Scientist: The target is the 50S ribosomal protein L7ae from an Erysipelotrichaceae bacterium, and the binder is a 92-residue minibinder.

The target sequence is: MNSSSLQFLGLVKKAGAVVYGDALMESIRNKKVYVVLLSDRASERTKKQIKDKCTFYQIRLFEDVPGEVFTDFSGKTVAAFGIDNQKMASKIVRDEKR

The starting binder is: MLEEMRRRYRLFERVLAKGSAEAAAAAMRLVIQIFQEIQREGSAADVAAGQEIIRRGRANLDRHGVDPDKYFPSLPDDPEELERRVERAIAQ

A model of the two together, with the target as the first chain:
Amino acid sequence: MNSSSLQFLGLVKKAGAVVYGDALMESIRNKKVYVVLLSDRASERTKKQIKDKCTFYQIRLFEDVPGEVFTDFSGKTVAAFGIDNQKMASKIVRDEKR
Amino acid sequence: MLEEMRRRYRLFERVLAKGSAEAAAAAMRLVIQIFQEIQREGSAADVAAGQEIIRRGRANLDRHGVDPDKYFPSLPDDPEELERRVERAIAQ
């Protein structure tokens, strides 16, 4: 993920357009998140779980995102989060297209 | 790889029709596993076809009232063990 996108994720977090923790799995199932980001520091079991869920529910997943992005979610570090704002998610998808 | 995905999907349909929710979830995990290989190594056409297969699988589970999220967390990742569970369900 490029540095411009990483910087924009800071704005997404500040805007509160994020879903994480127990709510994340339900939001993936119900398609209430448009993109999921997965920490490069997540356990292999957690990575497998998130990958399988995003595959099954067809949610865009960015893997191997630098772990520092995943700090400061209510004072905690998370393994993954989703973006529940369509415009912000679309900008990341556009900027990360090859 | 797409032909293998279709083969696994047909097994999924068979166990779902027999009413074994756990075996249907196991069969769907096998479908997901091969699709993840297609996403990494396959052509754009194969990825598109596989996406449609996944969509059909979700719709079929919904039609049968099967919530795969009840079963996915407890299922093994090992495809051989998943296949063994599917085969048991087909047999009886």

What does the site look like?

Colleague: It is mostly helical. The target's Thr55, Phe56 and Tyr57 offer surfaces to pack against, with Asp52, Gln58 and several basic residues nearby, including Arg29, Lys48 and Lys53. Structures and binding outcomes alike are computer predictions here, not measurements. Each mutant is compared with the baseline, the best design up to that point.

Scientist: The first mutant has lysine in place of Ile32 and aspartate in place of Ile54. In the binder's second helix, Ile32 packs against target Asp52, Thr55 and Phe56; in its third, Ile54 meets target Phe56 and Gln58. Do the mutations make binding less effective?

Colleague: Yes, it is predicted to be far less effective, with no reliable bound structure. Putting charges beside the target's aromatic ring is probably costly, though we can't divide the blame between them.

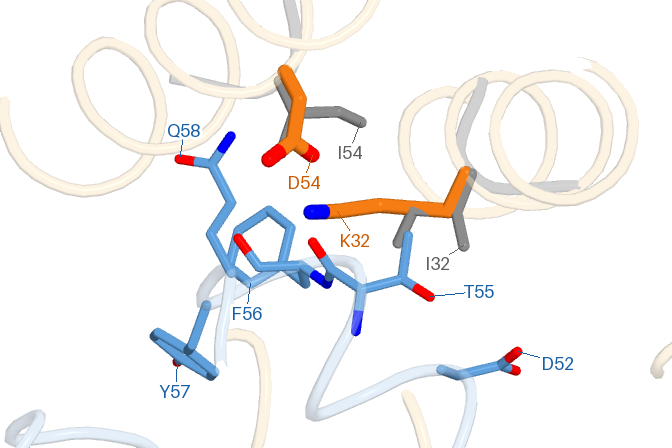
Lysine in place of Ile32 and aspartate in place of Ile54, overlaid on the baseline pose near target Asp52, Thr55, Phe56 and Gln58, with old side chains gray, new ones orange and target residues blue. The close-ups each come from a single predicted structure, whose polar contacts are dashed; the text goes by what most predictions agree on, which may be fewer bonds.

Scientist: Binder Gln36 hydrogen-bonds to target Asp52 and Thr55, and binder Gln51 makes a backbone hydrogen bond with target Gln58. With arginine in place of Gln36 and glutamate in place of Gln51, does the binder hold on any differently?

Colleague: Yes, its predicted hold weakens. Glu51 keeps the backbone bond. Arg36 keeps the bond to Thr55 and forms a salt bridge with target Glu63, but loses Asp52 and lies against the positively charged target Lys51.

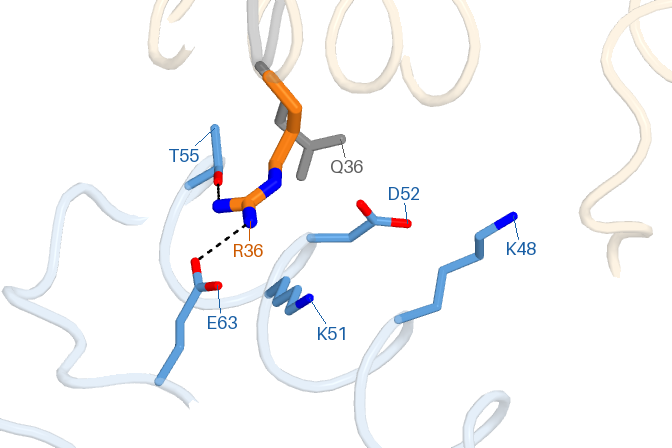
Arginine in place of Gln36, near target Lys51, Asp52, Thr55 and Glu63.

Scientist: How does arginine in place of Gln36 compare with the baseline on its own?

Colleague: It probably underperforms too, so this mutation suffices for a loss. Its contacts are the same as in the double mutant. The new salt bridge apparently can't repay the lost bond to target Asp52 and the repulsion from target Lys51.

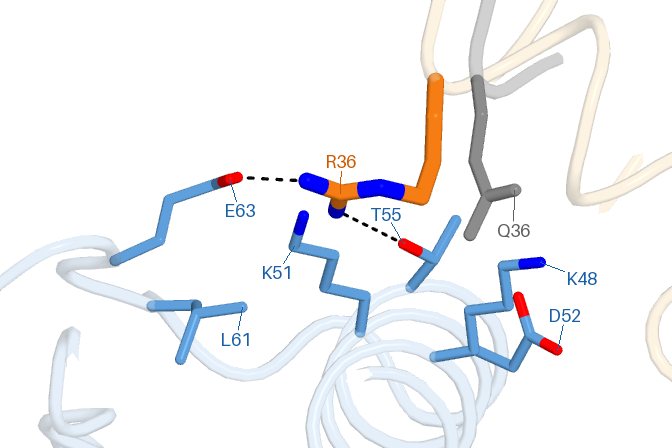
Arginine in place of Gln36 as a single mutation, with target Lys51, Asp52, Thr55 and Glu63.

Scientist: Glu13, in the binder's first helix, has no lasting contact with the target. Does arginine in place of Glu13 reduce binding?

Colleague: No, it is predicted to be about equally effective. The arginine makes no lasting contact either, which probably explains why reversing the charge matters so little. The baseline stays.

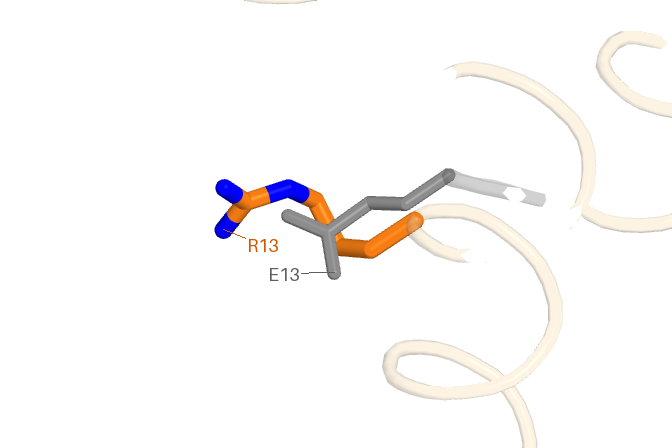
Arginine in place of binder Glu13, with no target residue near enough to show.

Scientist: Binder Arg58 rests on target Phe56 and Tyr57 and hydrogen-bonds to the Phe56 backbone and to Gln58, but sits near the like charge of target Lys31. Does isoleucine in place of Arg58 change the hold?

Colleague: Yes, the predicted hold falls sharply, and no dependable pose emerges. Isoleucine removes the repulsion, but its side chain is shorter and cannot hydrogen-bond. Arginine's reach and bonds seem well worth the awkward neighbor.

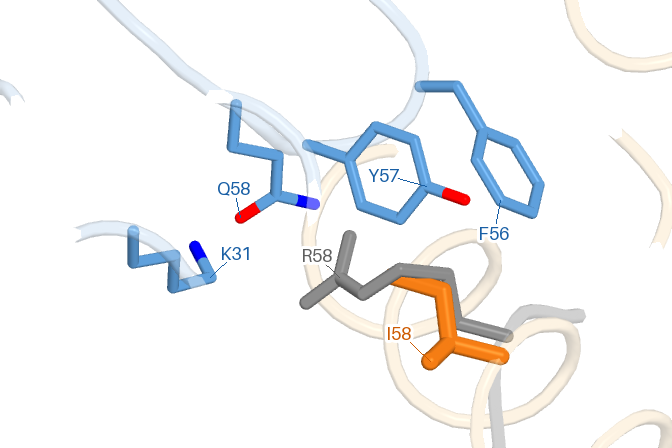
Isoleucine in place of binder Arg58, with target Lys31, Phe56, Tyr57 and Gln58.

Scientist: Take asparagine in place of Ile32, which touches target Asp52, Thr55 and Phe56, plus histidine in place of Gln39, which only grazes Thr55. How does this mutant compare?

Colleague: It probably falls far below the baseline. Asn32 packs only against Thr55, while His39 makes a backbone hydrogen bond with target Arg98. The bonds from binder Gln36 to target Asp52 and binder Arg58 to target Gln58 disappear. Losing nonpolar packing at position 32 would explain both this mutant and the lysine one, although neither isolates it.

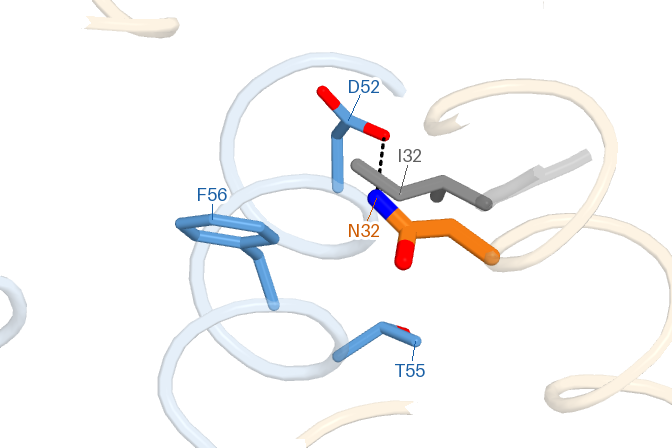
Asparagine in place of Ile32, beside target Asp52, Thr55 and Phe56.

Scientist: Asp69, in the binder's fourth helix, forms salt bridges with target Arg29 and Lys53 and hydrogen-bonds to Tyr57. Does threonine in place of Asp69 make the binder less effective?

Colleague: No, predicted binding is about the same. Those links go, as does binder Asp67's salt bridge to target Arg29. But Thr69 packs against target Lys53 and Phe56, and binder Phe72 reaches target Asp52. The new packing may compensate, or exposed salt bridges may be worth little in water. The baseline keeps Asp69.

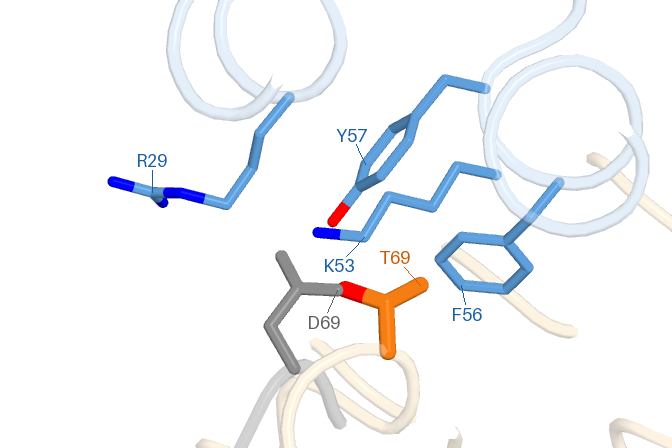
Threonine in place of Asp69, with target Arg29, Lys53, Phe56 and Tyr57.

Scientist: Met28, in the binder's second helix, leans on target Phe56. Is the hold any different with tryptophan in place of Met28?

Colleague: Yes, it is predicted to be much weaker, with no credible placement on the target. The large, rigid rings probably don't fit where the flexible methionine does.

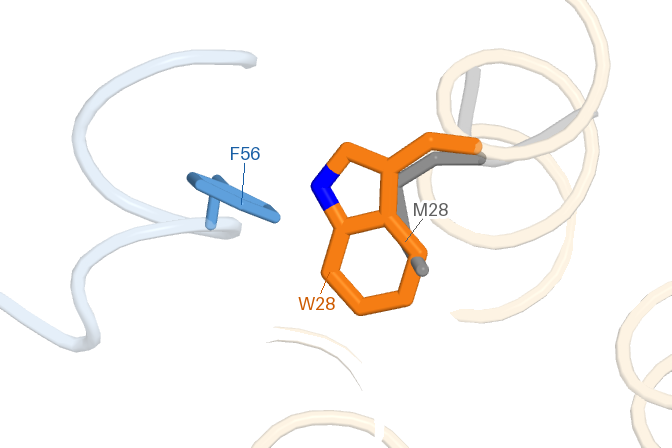
Tryptophan in place of Met28, superimposed on the baseline pose beside target Phe56.

Scientist: Binder Phe35 packs against target Thr55. How does tryptophan in place of Phe35 measure up?

Colleague: It probably does far worse than the baseline, and the complex is too uncertain to read contacts from. Being aromatic seems insufficient here; the extra bulk may disrupt a close fit.

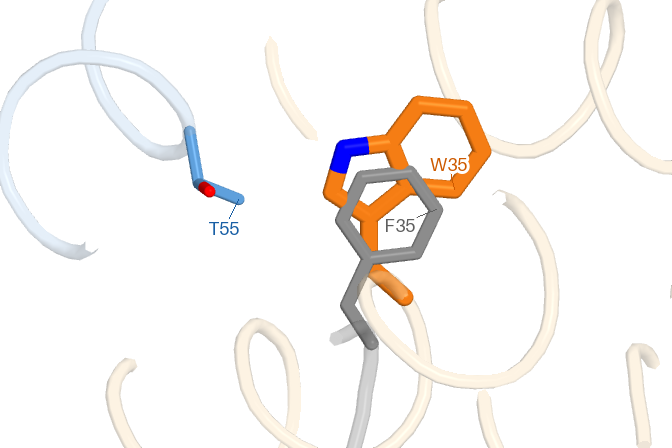
Tryptophan in place of Phe35, near target Thr55.

Scientist: Back at the methionine touching target Phe56, does isoleucine in place of Met28 impair binding?

Colleague: No, it is expected to bind about as well. Ile28 also packs against Phe56, so a nonpolar side chain of similar size can apparently do the job. Met28 stays in the baseline.

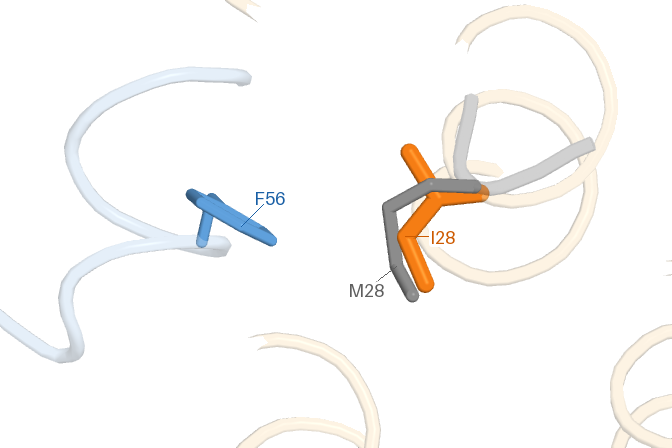
Isoleucine in place of Met28, beside target Phe56.

Scientist: And with phenylalanine in place of Met28, facing that same ring, does the hold change?

Colleague: Yes, the binder is predicted to lose hold, though less than with tryptophan. Phe28 still touches target Phe56, so the contacts don't explain it. An aromatic ring may be too bulky for the space.

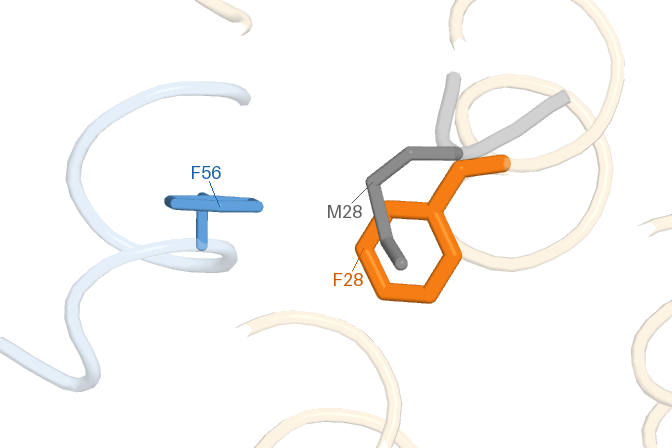
Phenylalanine in place of Met28, beside target Phe56.

Scientist: The binder's own Arg29, in its second helix, forms a salt bridge with target Asp52. How does methionine in place of Arg29 compare?

Colleague: It probably outperforms the baseline, and this mutant takes over that role. Met29 packs against Asp52 instead. Target Lys48 is nearby, so shedding a positive charge may help, and a neutral side chain costs less to shield from water. Binder Pro73 also gains a backbone hydrogen bond with target Arg45, but that appears in mutants that bring no improvement too.

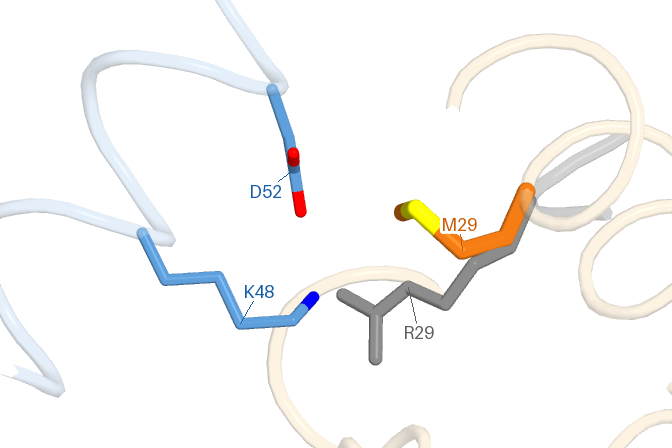
Methionine in place of binder Arg29, with target Lys48 and Asp52.

Scientist: On this new baseline, does leucine in place of Met28, the residue against target Phe56, make binding less effective?

Colleague: Yes, less effective in the prediction. Leu28 keeps that contact, while binder Asp69 shifts its packing from target Tyr57 to target Arg29 and the Pro73 bond goes. Since isoleucine is tolerated on the earlier baseline, shape may matter as well as size, but the contacts give no clear reason.

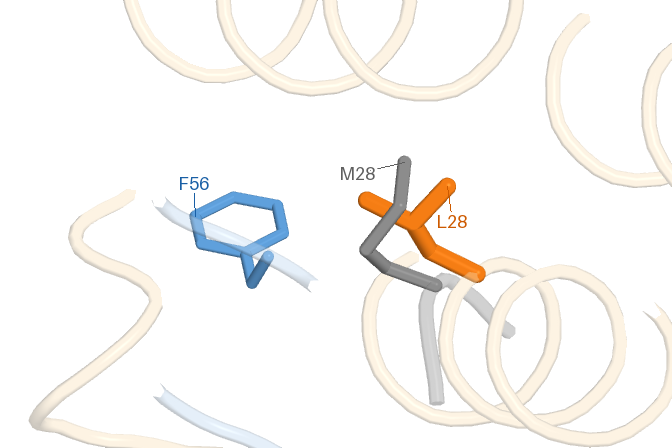
Leucine in place of Met28, beside target Phe56.

Scientist: Binder Val31 makes no stable target contact, and Pro68, in the fourth helix, touches target Phe56. With leucine in place of Val31 and methionine in place of Pro68, does it hold on differently?

Colleague: Yes, it is predicted to hold on better, and both mutations enter the baseline. Met68 packs against Phe56, and binder Phe72 now also meets target Asp52 and Lys53, though Gln36's packing on target Thr55 and the Pro73 bond are lost. Leu31 stays out of contact. Methionine may fit the ring better, or leucine may firm up the binder's fold; this mutant can't separate them.

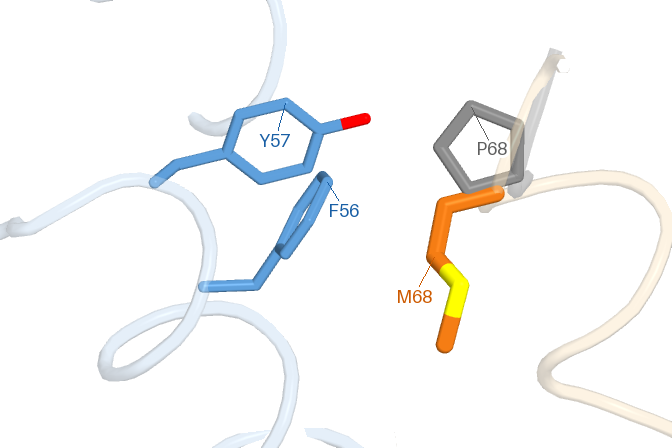
Methionine in place of Pro68, with target Phe56 and Tyr57.

Scientist: Returning to the phenylalanine against target Thr55, how does glutamine in place of Phe35 fare?

Colleague: It probably underperforms the baseline by a wide margin, giving no trustworthy pose. A polar amide likely can't replace the ring's packing. Together with the tryptophan mutant, this suggests the position needs both nonpolar character and a particular size.

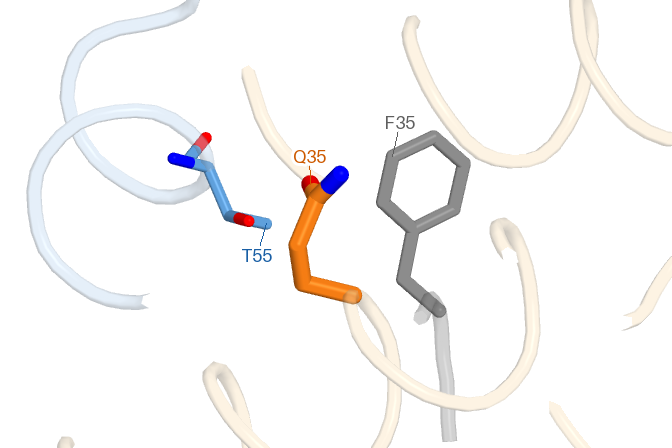
Glutamine in place of Phe35, laid over the baseline pose near target Thr55.

Scientist: Binder Met29 rests on target Asp52, while Arg85, in the fifth helix, has no persistent target contact. Do glutamate in place of Met29 and isoleucine in place of Arg85 reduce binding?

Colleague: Yes, predicted binding drops greatly, with no convincing complex. Glutamate would put a negative charge beside Asp52, a plausible cause since arginine and methionine are both accommodated there. An effect of Ile85 on the fold can't be excluded.

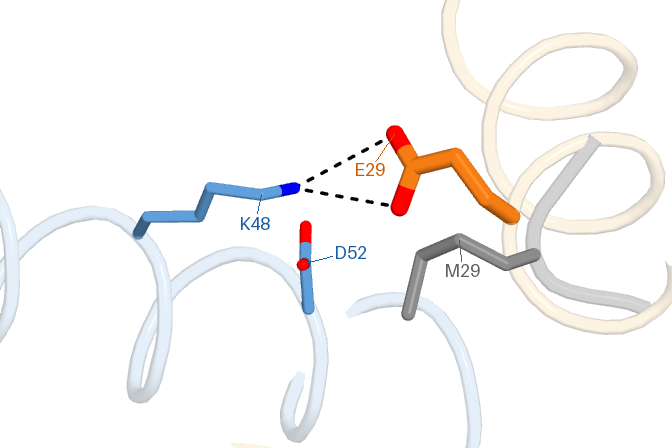
Glutamate in place of Met29, near target Lys48 and Asp52.

Scientist: Binder Phe72 now packs against target Asp52, Lys53 and Phe56. Does tyrosine in place of Phe72 alter the hold?

Colleague: Yes, the predicted hold improves, and this becomes the baseline. Tyr72 hydrogen-bonds to target Lys48 and Asp52 and packs against Gln49 and Asp52, leaving Lys53 and Phe56. Its hydroxyl can both donate and accept hydrogen bonds, which probably suits this charged patch better than a bare ring.

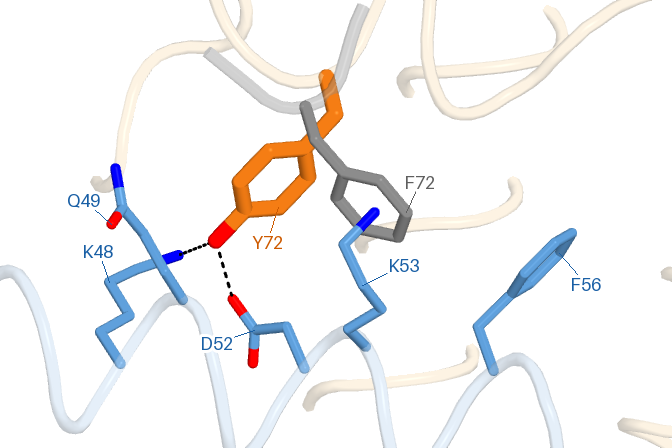
Tyrosine in place of Phe72, with target Lys48, Gln49, Asp52, Lys53 and Phe56.

Scientist: Gln51, in the binder's third helix, has that backbone hydrogen bond with target Gln58. How does isoleucine in place of Gln51 compare?

Colleague: It probably falls far short of the baseline, and no pose can be trusted. Glutamate keeps the bond in the earlier double mutant, so a long polar side chain may be needed where a branched nonpolar one fits poorly.

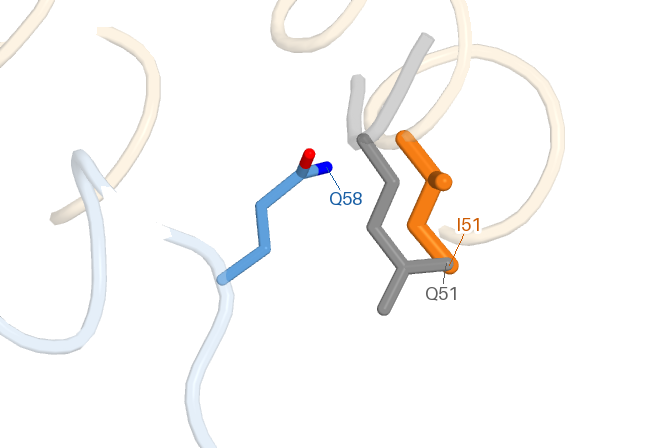
Isoleucine in place of binder Gln51, overlaid on the baseline pose near target Gln58.

Scientist: Which design comes out best overall?

Colleague: The one carrying methionine in place of Arg29, leucine in place of Val31, methionine in place of Pro68 and tyrosine in place of Phe72. It is predicted to bind far better than the starting design, with a confidently modelled interface.

Its sequence is: MLEEMRRRYRLFERVLAKGSAEAAAAAMMLLIQIFQEIQREGSAADVAAGQEIIRRGRANLDRHGVDMDKYYPSLPDDPEELERRVERAIAQ

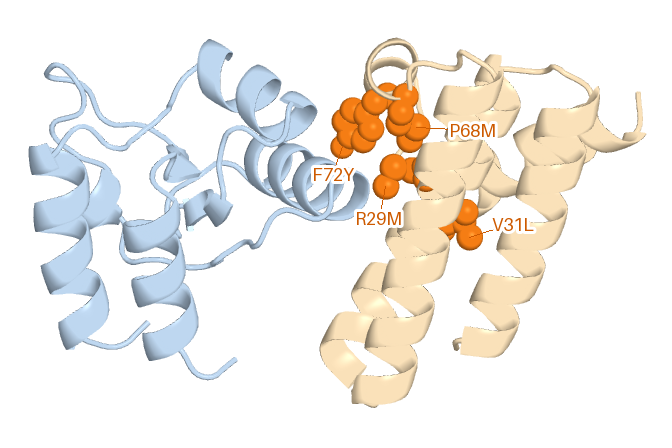
The final complex, with the target pale blue, the binder pale orange and the side chains that differ from the start as orange spheres.

Scientist: So what does this target want from a binder?

Colleague: The predictions favor nonpolar packing around target Phe56, supplied by binder Met28, Ile32, Ile54, Leu61 and Met68, with Phe35 against target Thr55. Position 28 suits methionine or isoleucine better than leucine or an aromatic ring. Around target Asp52, they favor neutral partners: Met29 for packing, and Gln36 and Tyr72 for hydrogen bonds. Binder Gln51 and Arg58 appear to anchor the edge at target Gln58, whereas Asp69's salt bridges look replaceable.

They disfavor swapping Phe35 for something bulkier or polar, putting arginine at 36, and putting isoleucine at 51 or 58. On the less certain evidence of double mutants, they also argue against polar or charged side chains at 32 and 54, and a negative charge at 29.